# Shaping a minibinder against NADH-quinone oxidoreductase subunit C

Our target is subunit C of bacterial NADH-quinone oxidoreductase, the enzyme known as respiratory complex I.

Target sequence: MDRCMAGDLLKEAFPEAVLNIEEFRGETSITIDAGKIREVMTFLKENEKLGYDLLLDLAGVDFADRSPRFMIAYLLHSMRFNNRLRIKTTVAEGASVDTVSDIWLAANWMEREVYDLFGIQFNNHPHLKRILLTDDFVGHPLRKDFPVKGADFDQPLQVCLEEER

Our binder is an 82-residue protein with three helices.

Starting binder: HDERRRRLREIRYIMDRLLRRLFRYAFLNRDSLKSPKNVIRNLLNDVKEDFEMDDEEYRLFREYFIDSFDRYEKLFKRLRRQ

Backbone model:
């Protein structure tokens, strides 16, 4: 029996914030209302029975044909209890979500990457700027409606890495 | 002391992860994509301030970073030969 202590504790503490709980092959995913993400994430890290002290991944998804359009997925790990938890939240185009960069240091640059590639805003991020693309670049290249230019996207980047060495 | 070491491990993790993603995104063949070297230089300029490192923490991080970059650069060169 897959038991989800995080799901039970979150439903008790944030009954209206927990929108869905899914179990698949021993992995738990919990969908959280975007307006509660910071409170929930603080709880997940600080609660003695949970202790999610590592952020392993923070990734964006564009559902182009859905509303809300975007999803952010956070992969958390508890060193003390040796388990992982995926937190998902959906974000409307043009909306923002509170940063978790003061909860996990790793979120600082991961949120910058999501902002750069998808255009998702993070409230109160201390340095929200493009990290991979130039500041004058127009658009967000991992959005599904970003224009695809044939040769530009079909060719592997001939990397200057060999020259930079 | 223990908190400083934990912070450095987290920052190393995110740097290592960003390097892996940078090489995976290299196929985005655009003039606007910062070269891996430029991304690295900018991150080294930002990291001390973004994570409030003192000079000793920054020096240790820089040593780790050079080693990580060398590993991923070698891996990327190998993949390009295929």
């Amino acid at each position: 029996m897959d038991r989800c202590m995080a799901g039970d504790l979150l439903k008790e503490a944030f009954p209206e914030a927990v929108l869905n709980i899914e179990e698949f092959r021993g992995e738990t995913s919990i969908t959280i209302d975007a307006g509660k993400i910071r409170e929930v994430m603080t709880f997940l890290k600080e609660n003695e029975k949970l202790g999610y002290d590592l952020l392993l991944d923070l990734a964006g998804v564009d559902f182009a044909d859905r509303s809300p359009r975007f999803m952010i997925a956070y992969l958390l790990h508890s060193m003390r209890f040796n388990n992982r938890l995926r937190i998902k939240t959906t974000v409307a185009e043009g909306a923002s979500v509170d940063t978790v960069s003061d909860i996990w240091l790793a979120a600082n640059w991961m949120e910058r990457e999501v902002y750069d590639l998808f255009g998702i805003q993070f409230n109160n991020h201390p340095h929200l700027k493009r990290i991979l693309l130039t500041d004058d670049f127009v658009g967000h290249p991992l959005r599904k409606d970003f224009p695809v230019k044939g040769a530009d996207f079909d060719q592997p980047l001939q990397v200057c890495l060999e020259e930079e060495r | 002391h223990d908190e400083r070491r934990r912070r450095l491990r987290e920052i190393r993790y995110i740097m290592d992860r960003l390097l892996r993603r940078l090489f995976r995104y290299a196929f985005l063949n655009r003039d606007s994509l910062k070269s891996p070297k430029n991304v690295i230089r900018n991150l080294l300029n930002d990291v001390k301030e973004d994570f409030e490192m003192d000079d000793e923490e920054y020096r240790l991080f820089r040593e780790y970073f050079i080693d990580s970059f060398d590993r991923y650069e070698k891996l990327f060169k190998r993949l390009r030969r295929q």

The site has a helical face bearing the target's L105, W109 and M110, with charged R112 and E113 alongside. A strand carrying L56 and D57 borders it, as does a loop running from H127 through I131 and L132 to F137. The binder meets this surface mainly with its first two helices.

Every structure and outcome here is a computed prediction, and none comes from an assay. A script chooses the changes, and we compare each mutant with the running best.

## The target's loop and the binder's first turn

Carrying R17E+K34E+D70E, the binder is predicted to attach less firmly. Its R17 had formed a salt bridge with the target's D57, and its K34 lay along the target's L132 to T134. The mutant cannot be placed reliably, but a glutamate facing D57 would plausibly be repelled.

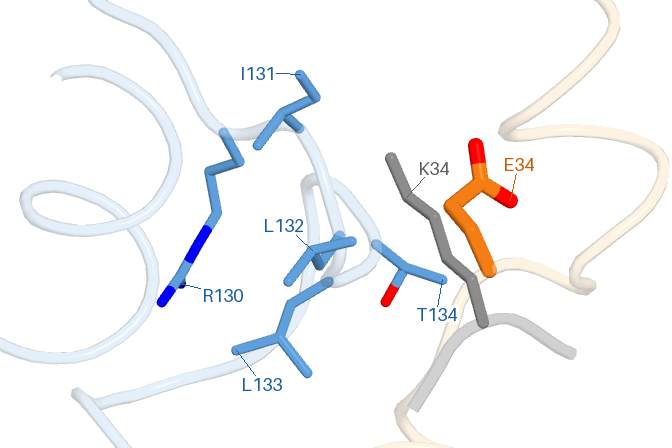
K34E beside target residues R130 to T134, with the old side chain gray, the new one orange and the target blue. Dashes in these pictures mark polar contacts in a single prediction; the text counts only contacts that most of the models share.

The F23L+S32Y+E73Q mutant is a worse predicted binder than the running best. Of these binder residues, only S32 had a steady contact, with the target's F137. The new pose is uncertain, so contacts cannot explain the loss.

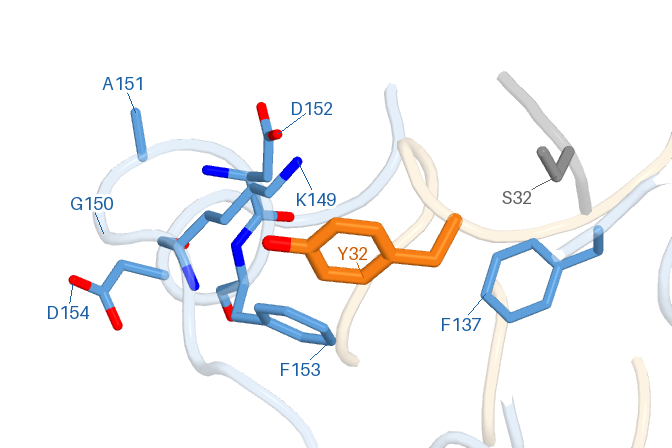
S32Y, laid onto the earlier pose, near target F137 and K149 to D154.

Against the running best, K34L+D50L+D70V ranks about equally for predicted binding. That is surprising, since leucine cannot reproduce the bonds from the binder's D50 to the target's W109, R112 and H127. With no trustworthy pose, we should not conclude that D50 is dispensable.

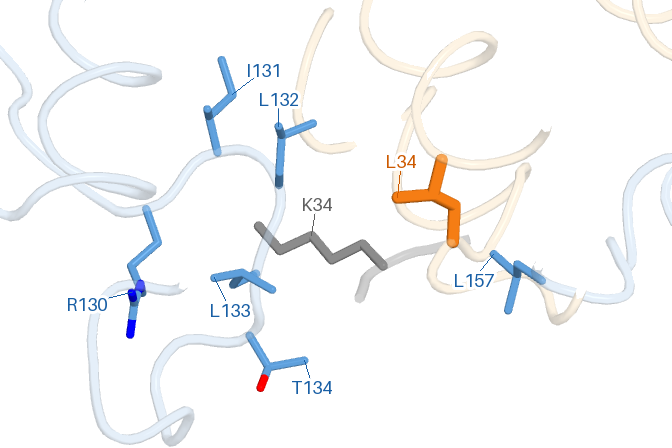
K34L, laid onto the earlier pose, near target R130 to T134 and L157.

For R7Q+D31Y+K34R, the computed call is better. The binder shifts, and its Y31 lies against the target's L133, F137, P141 and F146, where aspartate had no steady contact. On the binder, Q7 still meets the target's L105, while R34 keeps only the contact with T134. An aromatic ring covering nonpolar surface is a plausible reason, though the changes come together. We carry all three forward.

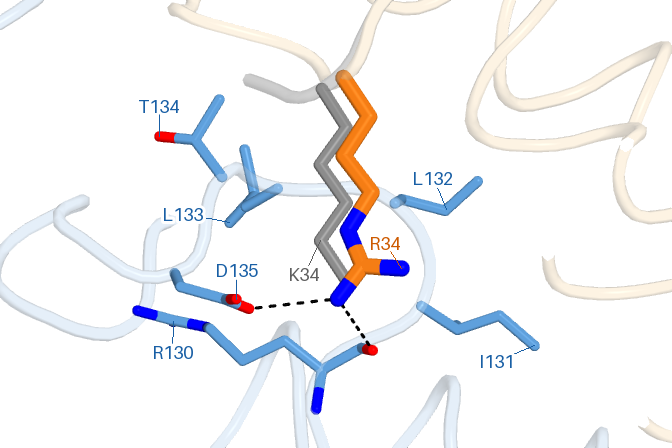
K34R beside target R130 to D135.

## The charged rim and its neighbours

If we introduce E10V+R21K+N38K, predicted binding stays about the same. The binder's K21 preserves arginine's salt bridge to the target's E113, so either positive side chain seems to serve. Its V10 only grazes the target near L54, and K38 finds no steady partner.

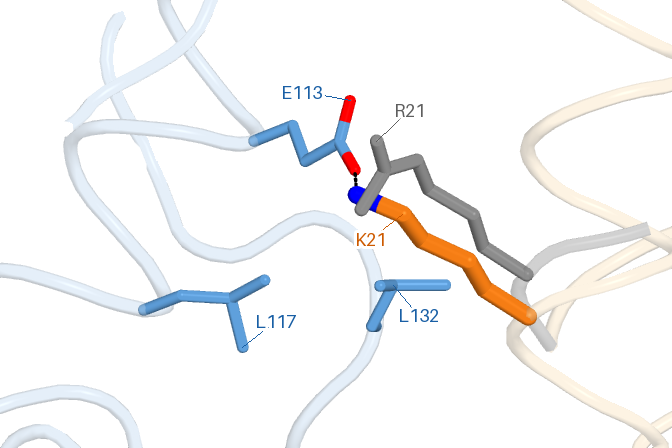
R21K with target E113, L117 and L132.

For Y13P+R21K+D46E, the predicted strength of binding shrinks. The binder's Y13 had hydrogen-bonded to the target's L56 backbone, and its D46 paired with R112. No reliable pose emerges. Since R21K was just tolerated, proline is a natural suspect: it removes the hydroxyl and tends to break helices.

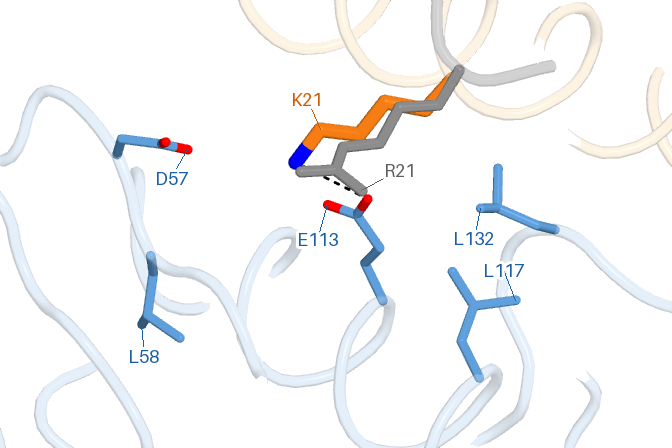
R21K with target D57, L58, E113, L117 and L132.

Carrying R30K+R34P, the binder is expected to attach about as firmly. The pose shifts, and binder position 30 trades a glancing contact with the target's F153 for one with K149. P34, near the start of the second helix where proline fits more easily, touches the target's L133 and T134. Position 34 apparently needs no positive charge.

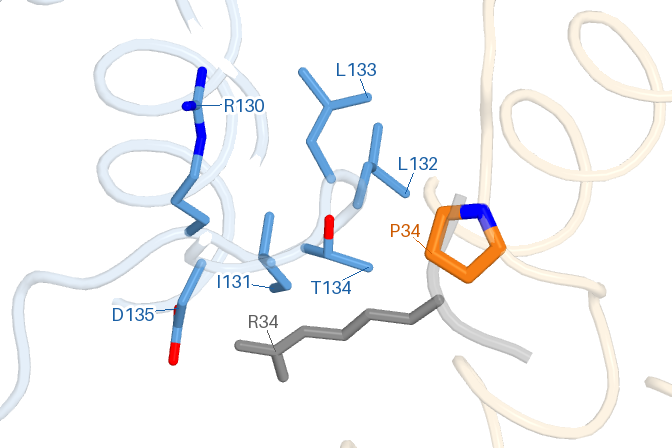
R34P beside target R130 to D135.

The N29Y+L43M+D46E mutant is a better predicted binder than the running best. The binder's Y29 reaches the target's P141 and F153, where asparagine had no steady contact. Its M43 keeps leucine's place against the target's W109 and I131. E46, one carbon longer than aspartate, pairs with the target's K129 as well as R112. Both the ring and the longer reach may help, and this becomes the running best.

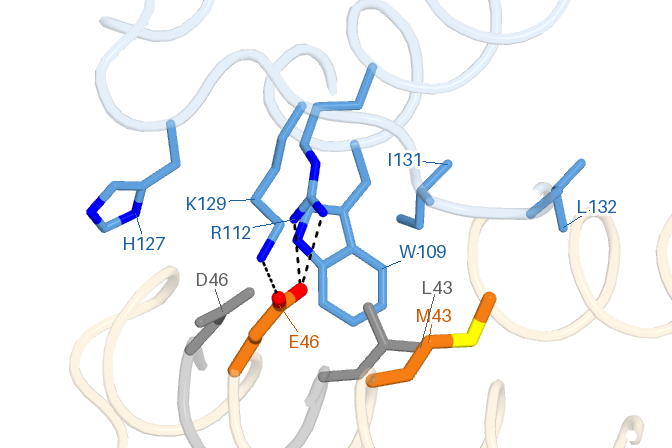
D46E and L43M with target W109, R112, H127, K129, I131 and L132.

Against the running best, R6P+Y31D+K37Y ranks far lower for predicted binding. The binder's R6 had paired with the target's D53, its Y31 touched F153, and its K37 touched E164. We have no dependable pose, but a proline in the first helix and a charge replacing the ring could each be costly.

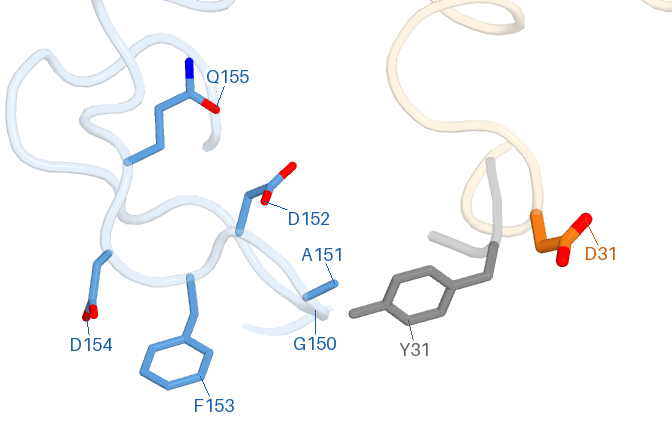
Y31D near target G150 to Q155.

## The first helix and the turn beyond it

For I14V+M15A, the computed call is far better. Both side chains get smaller, and the binder shifts. Its V14 touches the target's A106 as well as M110, while A15 only brushes W109, which methionine had leaned on. The binder's L18 gains the target's I131, though some contacts elsewhere disappear. Less bulk may let the helix settle more comfortably. We keep both changes.

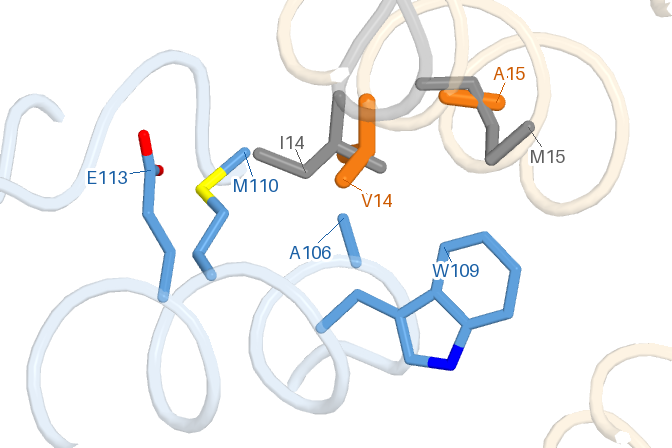
I14V and M15A facing target A106, W109, M110 and E113.

If we introduce R20E+S35Q, predicted binding hardly moves. Binder position 20 has no steady contact before or after, and Q35 only skims the target's Q155. The pose shifts and the binder's R34 meets the target's D154, without evident benefit.

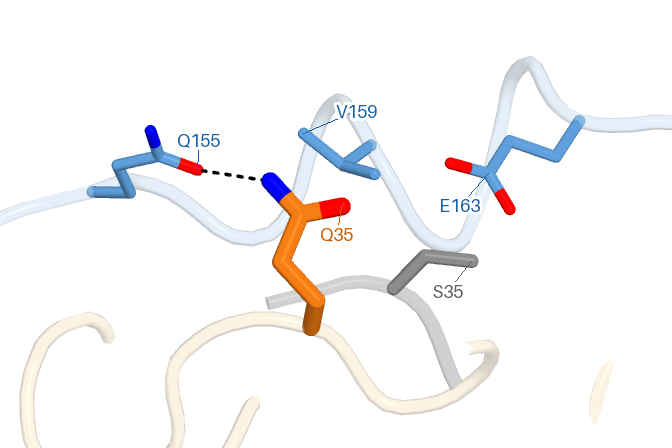
S35Q near target Q155, V159 and E163.

For Y25L+P36I+R81E, the predicted strength of binding grows. The binder's Y25 touched the target's L117 and L132, whereas L25 nestles against L132 and L133, a sensible match of nonpolar side chains. Its Y29 also gains the target's F146. Binder positions 36 and 81 have no steady contacts, but could act through fold or charge. This is our new running best.

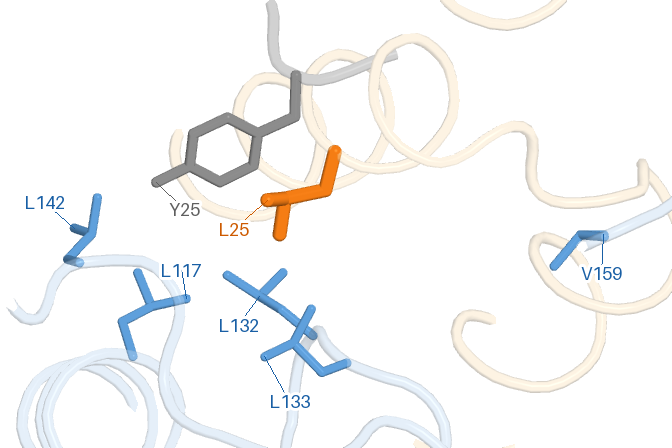
Y25L with target L117, L132, L133, L142 and V159.

Carrying E3D+Y31M+R80F, the binder is predicted to hold on about equally well. Its Y31 had rested against the target's T134, while M31 just grazes L132. The binder's D3 has no steady partner, and F80 only brushes the target's L157. So the ring at 31 seems replaceable here, at least by another large, uncharged side chain.

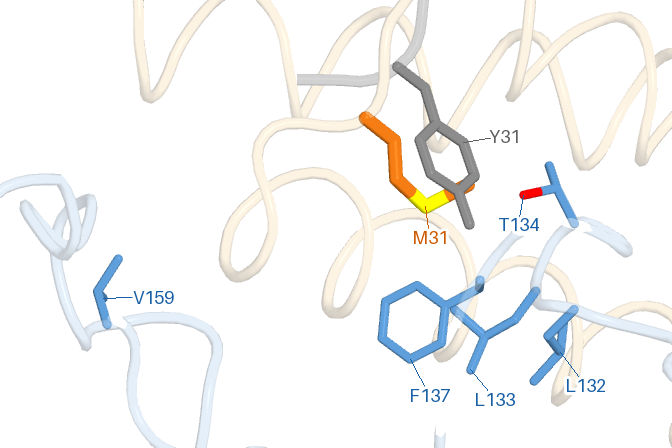
Y31M with target L132, L133, T134, F137 and V159.

## Around the target's L105, W109 and I131

The I11V+V47A mutant is a better predicted binder than the running best. The binder's V11 meets the target's L105, where isoleucine had no steady contact, and A47 still touches W109. Its Q7 now lies against the target's W104 and L105 and hydrogen-bonds to the L105 backbone. Again, trimming side chains may allow a closer fit. Both changes stay.

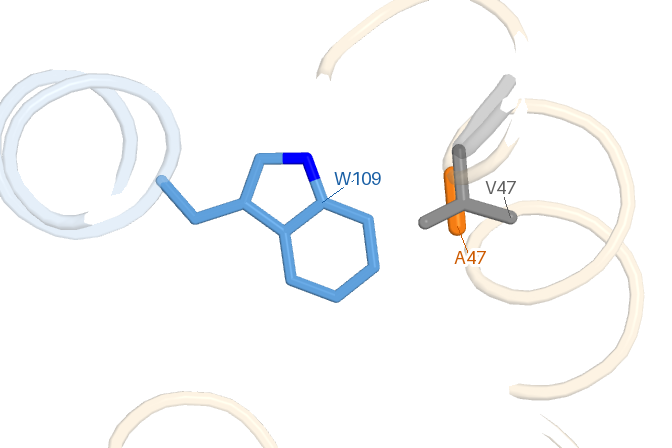
V47A beside target W109.

Against the running best, M43R+D50H ranks far lower for predicted binding. The binder's R43 retains the contacts with the target's W109 and I131 and adds a backbone hydrogen bond, but brings positive charge close to R112. Meanwhile H50 keeps the bond to the target's H127 and loses aspartate's links to N108, W109 and R112. Swapping attraction for repulsion at R112 is a likely explanation.

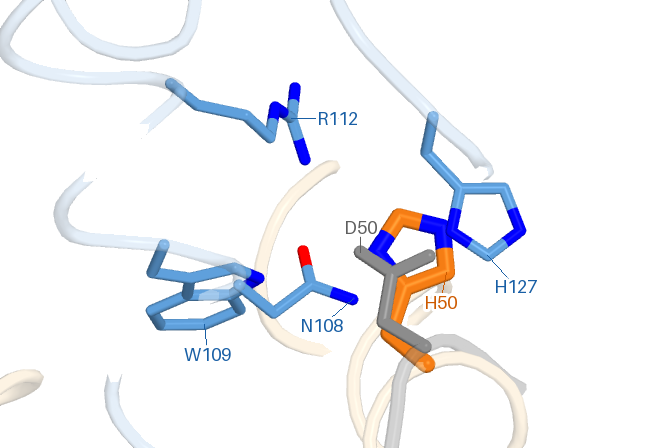
D50H with target N108, W109, R112 and H127.

For Q7R+F51Y+F61A, the computed call is far worse. The binder's R7 loses glutamine's hydrogen bond and scarcely reaches the target's L105, and A61 gives up phenylalanine's contact with W109. Y51 adds hydrogen bonds to the backbone of the target's L105, A106 and W109, yet the pose shifts and the binder's E3 parts from K45. Extra hydrogen bonds evidently do not guarantee a gain, though we cannot single out a culprit.

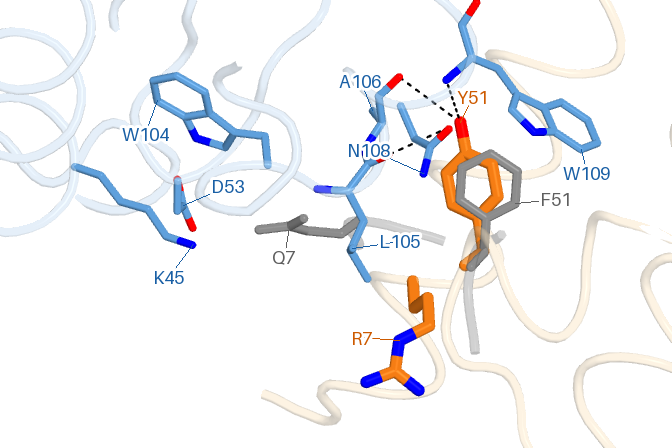
F51Y and Q7R with target K45, D53, W104, L105, A106, N108 and W109.

If we introduce E3W+Y31T+V39F, predicted binding weakens. The binder's W3 touches the target's K45 but cannot form glutamate's salt bridge. T31 loses tyrosine's contact with the target's T134 and its hydrogen bond to the L132 backbone. F39 meets the target's I131 and L132 more fully than valine did, but the binder's L25, L28 and Y29 all lose contacts, perhaps because the added bulk displaces them.

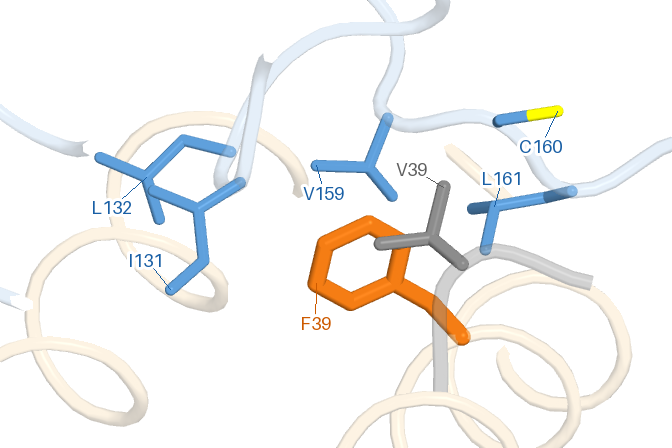
V39F with target I131, L132, V159, C160 and L161.

## What this target wants

The best design overall is the one reached with I11V+V47A. Its predicted binding is far better than that of the starting design, and its interface is modelled with confidence.

Final binder: HDERRRQLREVRYVADRLLRRLFRLAFLYRYSLRSIKNVIRNMLNEAKEDFEMDDEEYRLFREYFIDSFDRYEKLFKRLREQ

Altogether it carries R7Q+I11V+I14V+M15A+Y25L+N29Y+D31Y+K34R+P36I+L43M+D46E+V47A+R81E.

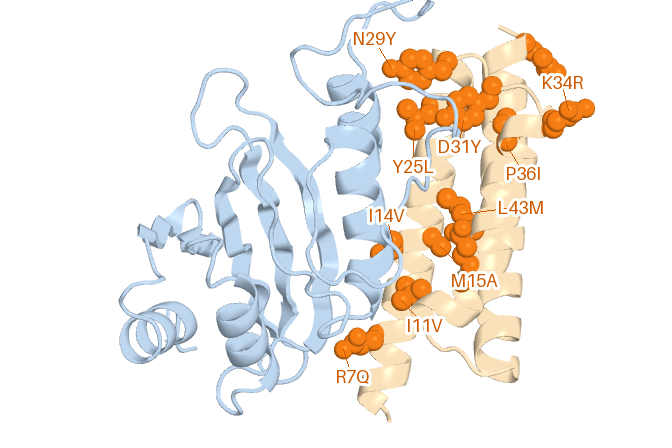
The final complex, with the target pale blue, the binder pale orange and side chains that differ from the start as orange spheres.

The predictions favor a nonpolar centre around the target's L105, W109 and M110. The binder's L18, M43, F51 and F61 surround W109, with small side chains at 11, 14, 15 and 47 apparently leaving room for a close fit. Its Q7 adds a hydrogen bond to the target's L105 backbone.

Along the target's loops, they favor the binder's L25 against L132 and L133, its L28 against F153 and L157, and its Y29 against F137 and P141. Binder position 31 seems to prefer a large, uncharged side chain such as tyrosine or methionine.

At the rim, they favor complementary charges. The binder's acidic E46 and D50 face the target's R112, with E46 also reaching K129, and its E3 pairs with K45. Its basic R6, R17 and R21 meet the target's D53, D57 and E113, respectively.

The predictions discourage positive charge beside the target's R112, an acid facing D57, prolines within the binder's first helix, and short polar side chains at binder position 31. Because the changes always come in groups, each of these preferences remains an inference.